Researcher: A loop glutamate stands out at this site on lysozyme, our target, because it meets two positively charged side chains of the starting nanobody.

The target sequence is: MPPGELRMGDLGLDLIRHFEGFESEAYQDSVGVWTIGYGHTSNVRSGMVVTDGEAAQLLRGDVRDSAVAVQRRVEVPMLQQEFDALVSWTFNLGQGNLKASTLLKELNAGEHGKVPNEMRRWTRAGGEILDGLVRRRNSEANLWATGELKFDA

The starting binder is: QVQLQESGGGLVQAGGSLRLSCAASGRTVILRNAAWFRQTPGKEREFVAAIIGPDGDTLYADSVKGRLTISRGNAKNTVSLQMNVLKPDDTAVYYCAAFRGYNFFELLYWGQGTQVTVSS

Computed backbone of the complex, before any changes:
């Protein structure tokens, strides 16, 4: 399917929800930014409360820019599961990293089978491999390859 | 801006144990991303340990692996550093830091520091 016809599906959103964690009440993150739901920060103020369903809707809006970036940058057909996995990856790592990645270069060369391993390369924080990023990349790579969500412990 | 306050420093004999705590100002803070650094006079601050992300993944400097343990406190706005088998070389001012995202060496917000002194 052409990337411009794809939209973020529920499996992709469920993957993000798993790794972002849920907070029903507004809180300040480690640097003081007001946050709620699955990492939503726009127009959040003290005392706000959301249901899980409301937070899921906020997340759907929050991933839109990443979905658009994938639609614009990928020049080859994709499966829905591949789109979902790459939007999740891009949401976590940023559009600049998508643009600069060997992942995107290989994908646009038609090398869909190389993408899972390229996803797994992005596991560092502060120059060190972080186990949480390893787990997240593995789930994204598995969704790409199999169409199923799996979460390592 | 989040303000951080360390506590639990002091004097301890070599081989002993100490627990440091760091609290962010305000009960509305969830301190998910935090690190401990230490500094001896005349040297730059040295990374000790970090705890990152919703899963609480940890990272340690090689010099402290197996002896020091970073964890989240009972209150969501706190983190702690359990220090075991202390050596005189562990003597330093220990600083708590908070950060956003996975680039924890960028945009660090520092506490005031607490002195740890390990006597032989």
């Amino acid at each position: 399917m052409p990337p411009g016809e794809l939209r973020m599906g529920d499996l992709g959103l469920d993957l993000i929800r798993h790794f972002e964690g849920f907070e029903s009440e507004a809180y300040q993150d480690s640097v003081g930014v007001w946050t709620i739901g699955y990492g939503h920060t726009s127009n959040v103020r003290s005392g706000m409360v959301v249901t899980d369903g409301e937070a899921a809707q906020l997340l759907r809006g929050d991933v839109r820019d990443s979905a658009v970036a994938v639609q614009r940058r990928v020049e080859v057909p994709m499966l829905q599961q591949e789109f979902d996995a790459l939007v999740s990856w891009t949401f976590n790592l940023g559009q600049g990293n998508l643009k600069a990645s060997t992942l995107l270069k290989e994908l646009n060369a038609g090398e869909h089978g190389k993408v899972p391993n390229e996803m797994r390369r992005w596991t560092r924080a502060g120059g060190e491999i972080l186990d949480g990023l390893v787990r997240r990349r593995n789930s994204e790579a598995n969704l790409w390859a199999t169409g199923e969500l799996k979460f390592d412990a | 801006q989040v303000q951080l306050q360390e506590s639990g420093g002091g004097l301890v004999q070599a081989g002993g144990s100490l627990r440091l705590s760091c609290a962010a100002s305000g009960r509305t803070v969830i301190l998910r991303n935090a690190a401990w650094f230490r500094q001896t006079p005349g040297k730059e601050r040295e990374f000790v340990a970090a705890i990152i992300g919703p899963d609480g993944d940890t990272l340690y400097a090689d010099s402290v692996k197996g002896r020091l343990t970073i964890s989240r406190g009972n209150a969501k706005n706190t983190v702690s550093l359990q220090m075991n088998v202390l050596k005189p070389d562990d003597t330093a001012v220990y600083y708590c830091a908070a950060f956003r995202g996975y680039n924890f060496f960028e945009l660090l917000y520092w506490g005031q520091g607490t002195q740890v002194t390990v006597s032989s």

Modeller: All the structures and binding effects here are computed rather than measured, so they may be mistaken. Numbering runs sequentially along each chain, without an antibody scheme. That glutamate is target Glu23, paired with binder Arg32 and Lys76.

Researcher: Binder Leu59, in CDR2, rests against target Glu128. Is Leu59→Asn likely to reinforce the interaction?

Modeller: No, it is predicted to undermine it. Asn59 hydrogen-bonds to the backbone of target Ile129 and touches Leu130 and Asp131, but binder Asp57 and Tyr102 lose their hold on Leu130. Those losses may outweigh the new bond.

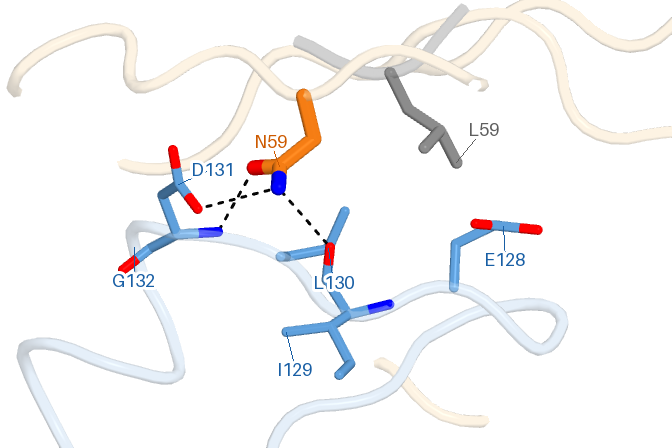
Leu59→Asn, with the old side chain gray, the new one orange and target Glu128 through Gly132 blue. Here and below, any dashes link polar atoms that lie close in one sampled model; the description keeps to bonds found in a majority of the models.

Researcher: In CDR1, Arg32 forms a salt bridge with target Glu23, a hydrogen bond to Tyr27 and a backbone bond to Ser30. Does binding go down after Arg32→Leu?

Modeller: Yes, predicted binding falls sharply, and no reliable pose emerges. Leucine can supply neither the charge nor the side-chain hydrogen bond, which probably explains it.

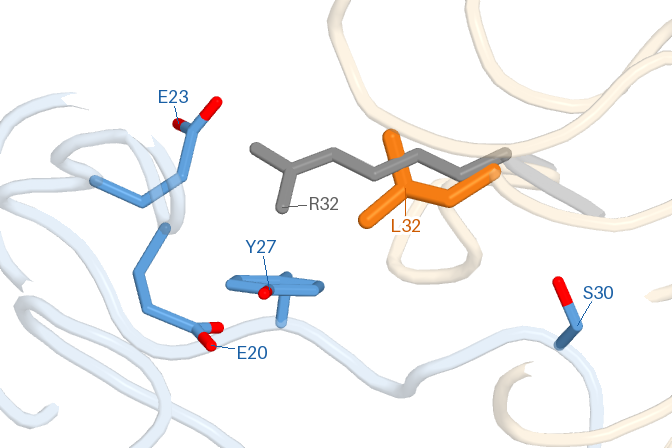
Arg32→Leu near target Glu23, Tyr27 and Ser30.

Researcher: Does Arg32→Asp, at the same spot, leave the target held more firmly than the starting design does?

Modeller: No, less firmly in the prediction. Only the backbone bond to target Ser30 survives, and a negative charge probably sits poorly near Glu23.

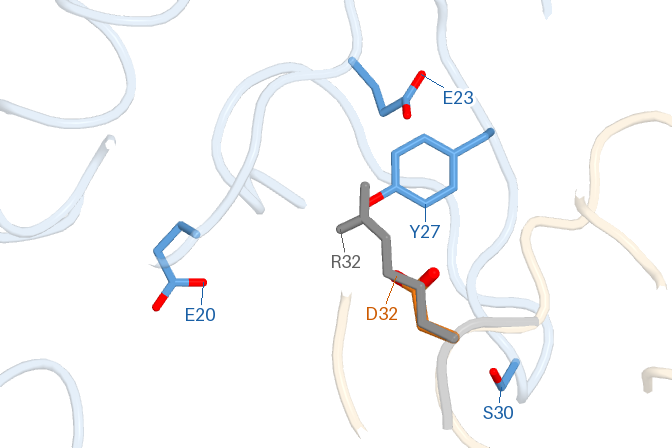
Arg32→Asp near target Glu23, Tyr27 and Ser30.

Researcher: CDR1's Ile30 touches target Glu23 and Tyr27 and pairs backbones with Gln28, while CDR3's Phe104 covers Ala125 and Gly126. Does Ile30→Phe with Phe104→Thr help or hurt?

Modeller: It hurts predicted binding. Phe30 keeps the same partners, but Thr104 has no stable contact, and binder Asp55 loses its salt bridge to target Arg135. Lost packing may contribute, though neither substitution is isolated.

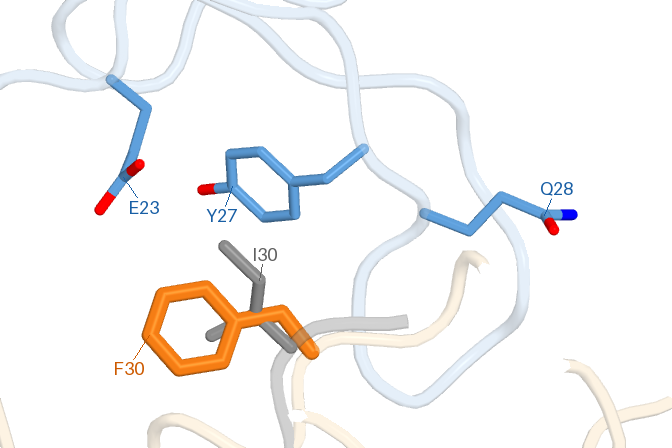
Ile30→Phe beside target Glu23, Tyr27 and Gln28.

Researcher: Val29 in CDR1 only grazes target Gln28 and Asp29. Is Val29→Thr an improvement?

Modeller: No, a large predicted regression, with no dependable pose. Such light contacts don't explain it; perhaps valine supports the loop's shape in a way that polar threonine cannot.

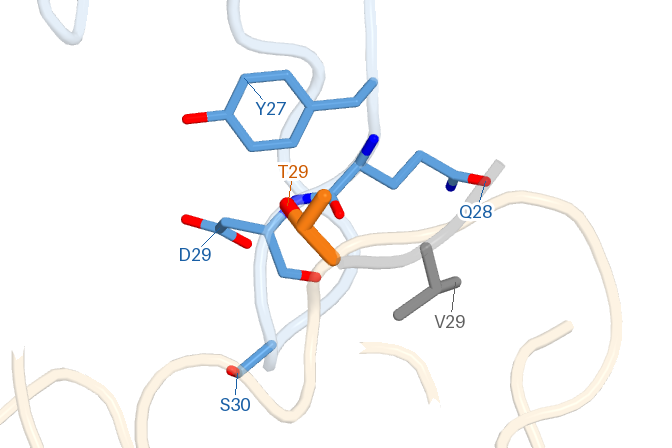
Val29→Thr laid onto the earlier design's pose, near target Tyr27 through Ser30.

Researcher: CDR1's Leu31 lies against target Ser30, and CDR3's Phe99 brushes Ser30 and Val31. Are Leu31→Tyr and Phe99→Tyr together likely to reinforce binding?

Modeller: No, they are expected to undermine it severely. The binder cannot be placed with confidence. Added bulk and polarity may disturb the fit around target Ser30, but either substitution could be responsible.

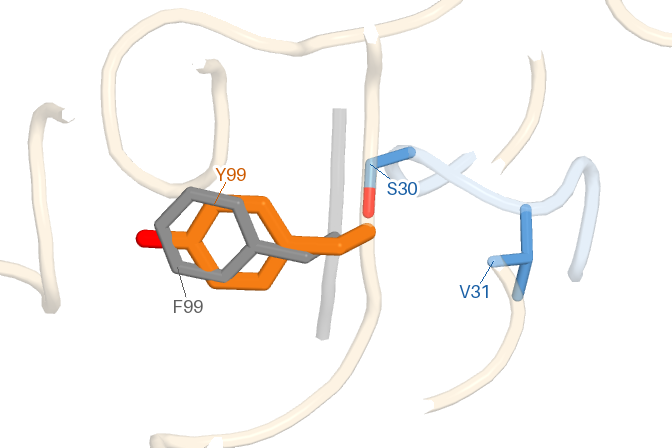
Phe99→Tyr beside target Ser30 and Val31.

Researcher: Asp55 in CDR2 has that salt bridge with target Arg135. Does binding drop with Asp55→Phe?

Modeller: No, predicted binding rises instead, making this the best design so far. Phe55 settles against target Phe19, so aromatic packing apparently can stand in for the charge pair.

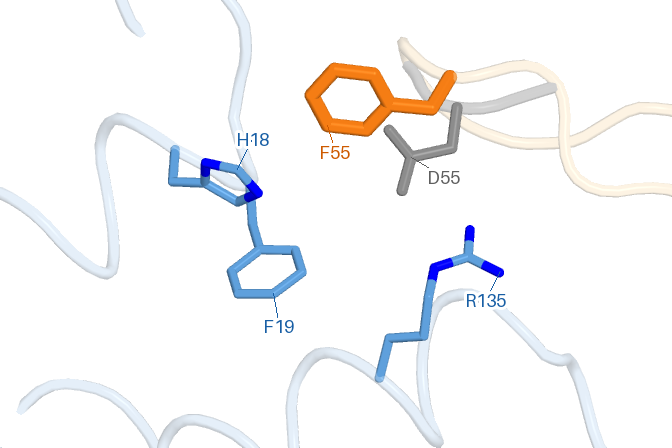
Asp55→Phe with target His18, Phe19 and Arg135.

Researcher: CDR3's Tyr102 touches target Ala125, Leu130 and Leu133 and pairs backbones with Gly126. Does adding Tyr102→Met hold the target more firmly?

Modeller: No, about as firmly by prediction, so tyrosine stays. Methionine retains the Gly126 bond and the Leu133 contact, suggesting that a long hydrophobic side chain suffices in this design.

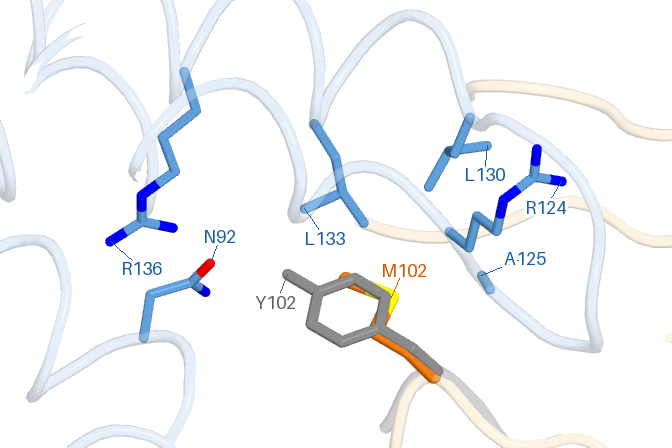
Tyr102→Met among target Asn92, Ala125, Leu130 and Leu133.

Researcher: Phe105, also in CDR3, leans on target Gly126. Does Phe105→Asp help or hurt?

Modeller: It helps predicted binding and is carried forward. Asp105 has no lasting target contact, but binder Tyr102 gains a hydrogen bond to target Asn92. The benefit may be indirect, through how the loop settles.

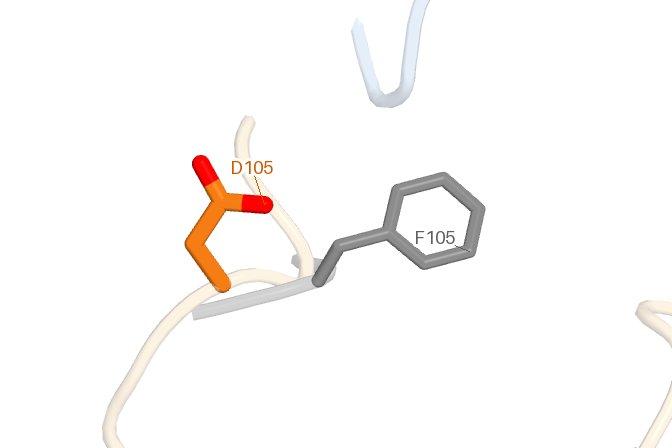
Phe105→Asp, with the old binder laid onto the new pose and no target residue close enough to draw.

Researcher: With binder Tyr102 now reaching target Asn92 too, is Tyr102→Ala an improvement?

Modeller: No, a large computed regression. Alanine only skims target Leu133, and the Asn92 and Gly126 bonds are gone. Given that methionine is tolerated, the position seems to need enough bulk to pack and steady its backbone.

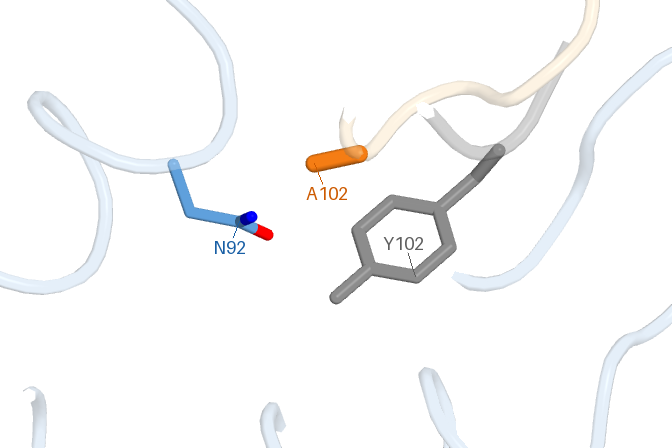
Tyr102→Ala near target Asn92, with the old binder laid onto the new pose.

Researcher: Next along CDR3, Asn103 makes only faint contact with target Gly126. Is Asn103→Gln likely to reinforce the interaction?

Modeller: No, the prediction leaves it about as it is, and asparagine stays. Glutamine reaches the backbone of target Arg124, but that hydrogen bond may merely replace one with water.

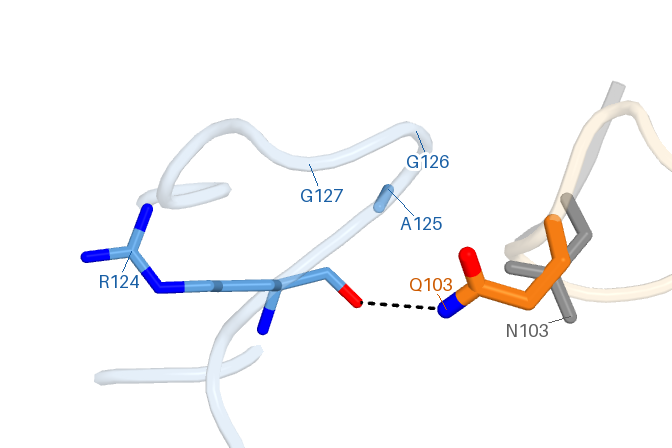
Asn103→Gln beside target Arg124 through Gly127.

Researcher: Back to binder Arg32 and its bonds to target Glu23, Tyr27 and Ser30. Does binding go down with Arg32→Tyr?

Modeller: Yes, modelled binding goes down. Tyrosine hydrogen-bonds to Glu23, lies against Tyr27 and keeps the Ser30 backbone bond, yet forms no salt bridge. Together with leucine and aspartate, it points to a need for positive charge.

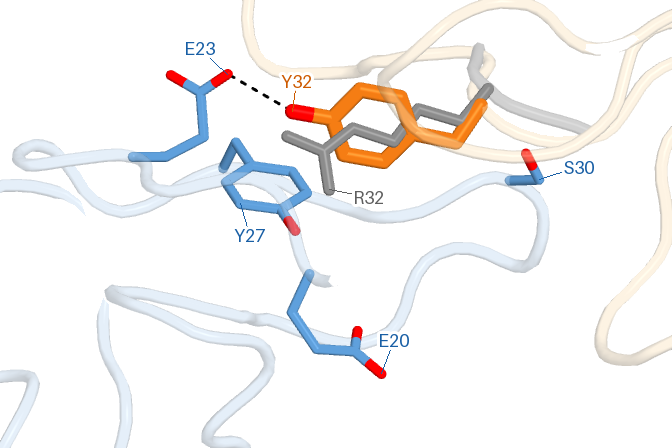
Arg32→Tyr near target Glu23, Tyr27 and Ser30.

Researcher: CDR3's Arg100 forms a salt bridge with target Asp29 and touches Val31 and Val33. Does Arg100→Trp grip more firmly than the best design so far?

Modeller: No, less firmly, according to the prediction. Tryptophan keeps only the Val31 contact, and its ring apparently cannot make up for the lost charge pair and packing.

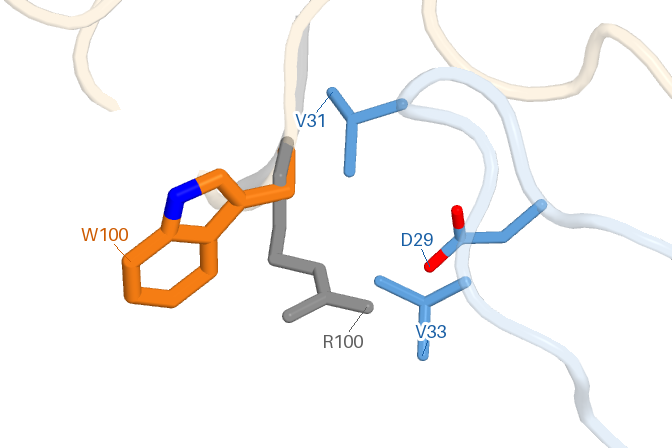
Arg100→Trp beside target Asp29, Val31 and Val33.

Researcher: In the same loop, Phe104 now rests on target Gly126, and Leu107 grazes Val31. Does Phe104→Pro with Leu107→Pro help or hurt?

Modeller: It helps computed binding, and both are kept. Pro104 fits against target Ala125 and Gly126, binder Asp105 now meets Gly126, and Pro107 has no persistent contact. Binder Arg100 loses its contacts, so its salt bridge appears dispensable here. The prolines may stiffen CDR3 in a suitable shape, though neither can be credited alone.

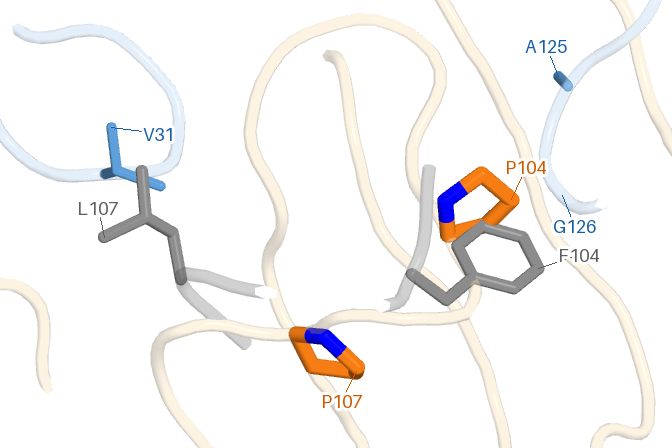
Phe104→Pro and Leu107→Pro with target Val31, Ala125 and Gly126.

Researcher: Binder Phe55 still lies against target Phe19. Is the reversal, Phe55→Asp, an improvement?

Modeller: No, predicted binding is about level, so phenylalanine stays. Aspartate regains the salt bridge to target Arg135. Phenylalanine's earlier advantage may depend on the rest of the binder; the contacts don't explain the difference.

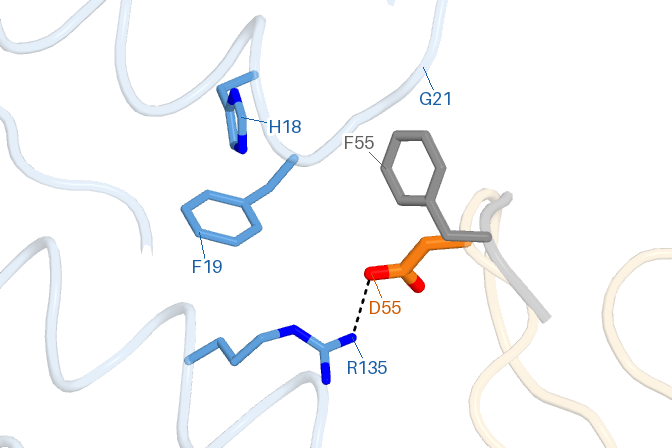
Phe55→Asp with target His18, Phe19, Gly21 and Arg135.

Researcher: Binder Leu59 now touches target Ala125, Glu128 and Leu130, while binder Phe99 still brushes Ser30 and Val31. Are Leu59→Phe and Phe99→Met likely to reinforce binding?

Modeller: No, they are predicted to undermine it greatly. The pose shifts: Phe59 meets target Asp131, Gly132 and Arg135, while Met99 touches Leu130 and makes a backbone bond to Ser30. Binder Arg32 and Asn33 lose their Ser30 bonds, and Arg32 also lets go of Tyr27. Dislodging CDR1 is a plausible cause, but it cannot be pinned on one substitution.

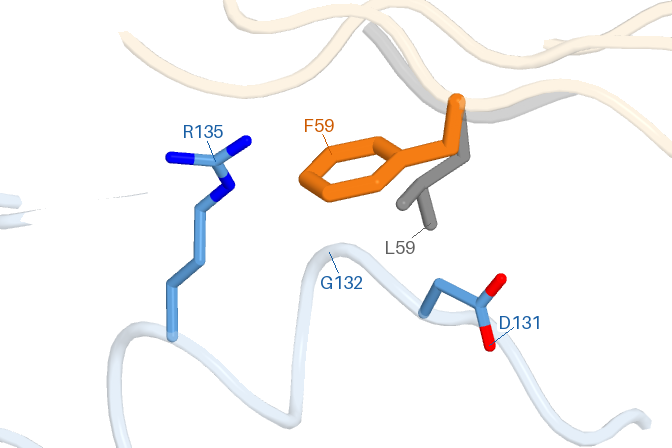
Leu59→Phe near target Asp131, Gly132 and Arg135, with the old binder laid onto the new pose.

Researcher: Which design comes out best overall?

Modeller: The one carrying Asp55→Phe, Phe104→Pro, Phe105→Asp and Leu107→Pro. Its predicted binding is far better than the starting design's, and its interface is modelled with confidence.

Its sequence is: QVQLQESGGGLVQAGGSLRLSCAASGRTVILRNAAWFRQTPGKEREFVAAIIGPFGDTLYADSVKGRLTISRGNAKNTVSLQMNVLKPDDTAVYYCAAFRGYNPDEPLYWGQGTQVTVSS

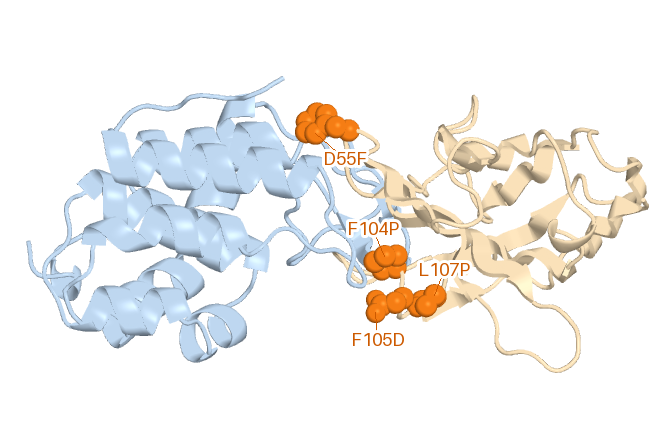
The whole final complex, with the target pale blue, the binder pale orange and side chains that differ from the start as orange spheres.

Researcher: What does this target want from a binder?

Modeller: The predictions favor an intact CDR1 along target Tyr27 to Ser30, with backbone bonds from binder Thr28, Ile30, Arg32 and Asn33, valine at 29, and arginine's positive charge facing target Glu23. In CDR2 they favor leucine at 59, while 55 can offer either phenylalanine to target Phe19 or, in the final setting, aspartate to Arg135.

In CDR3 they favor a large side chain at 102 that reaches target Leu133 while its backbone bonds to Gly126, along with aspartate at 105 and the proline pair at 104 and 107. They argue against removing the positive charge at 32, cutting 102 down to alanine, placing asparagine at 59 or tryptophan at 100, and combining changes that disturb the fit around target Ser30.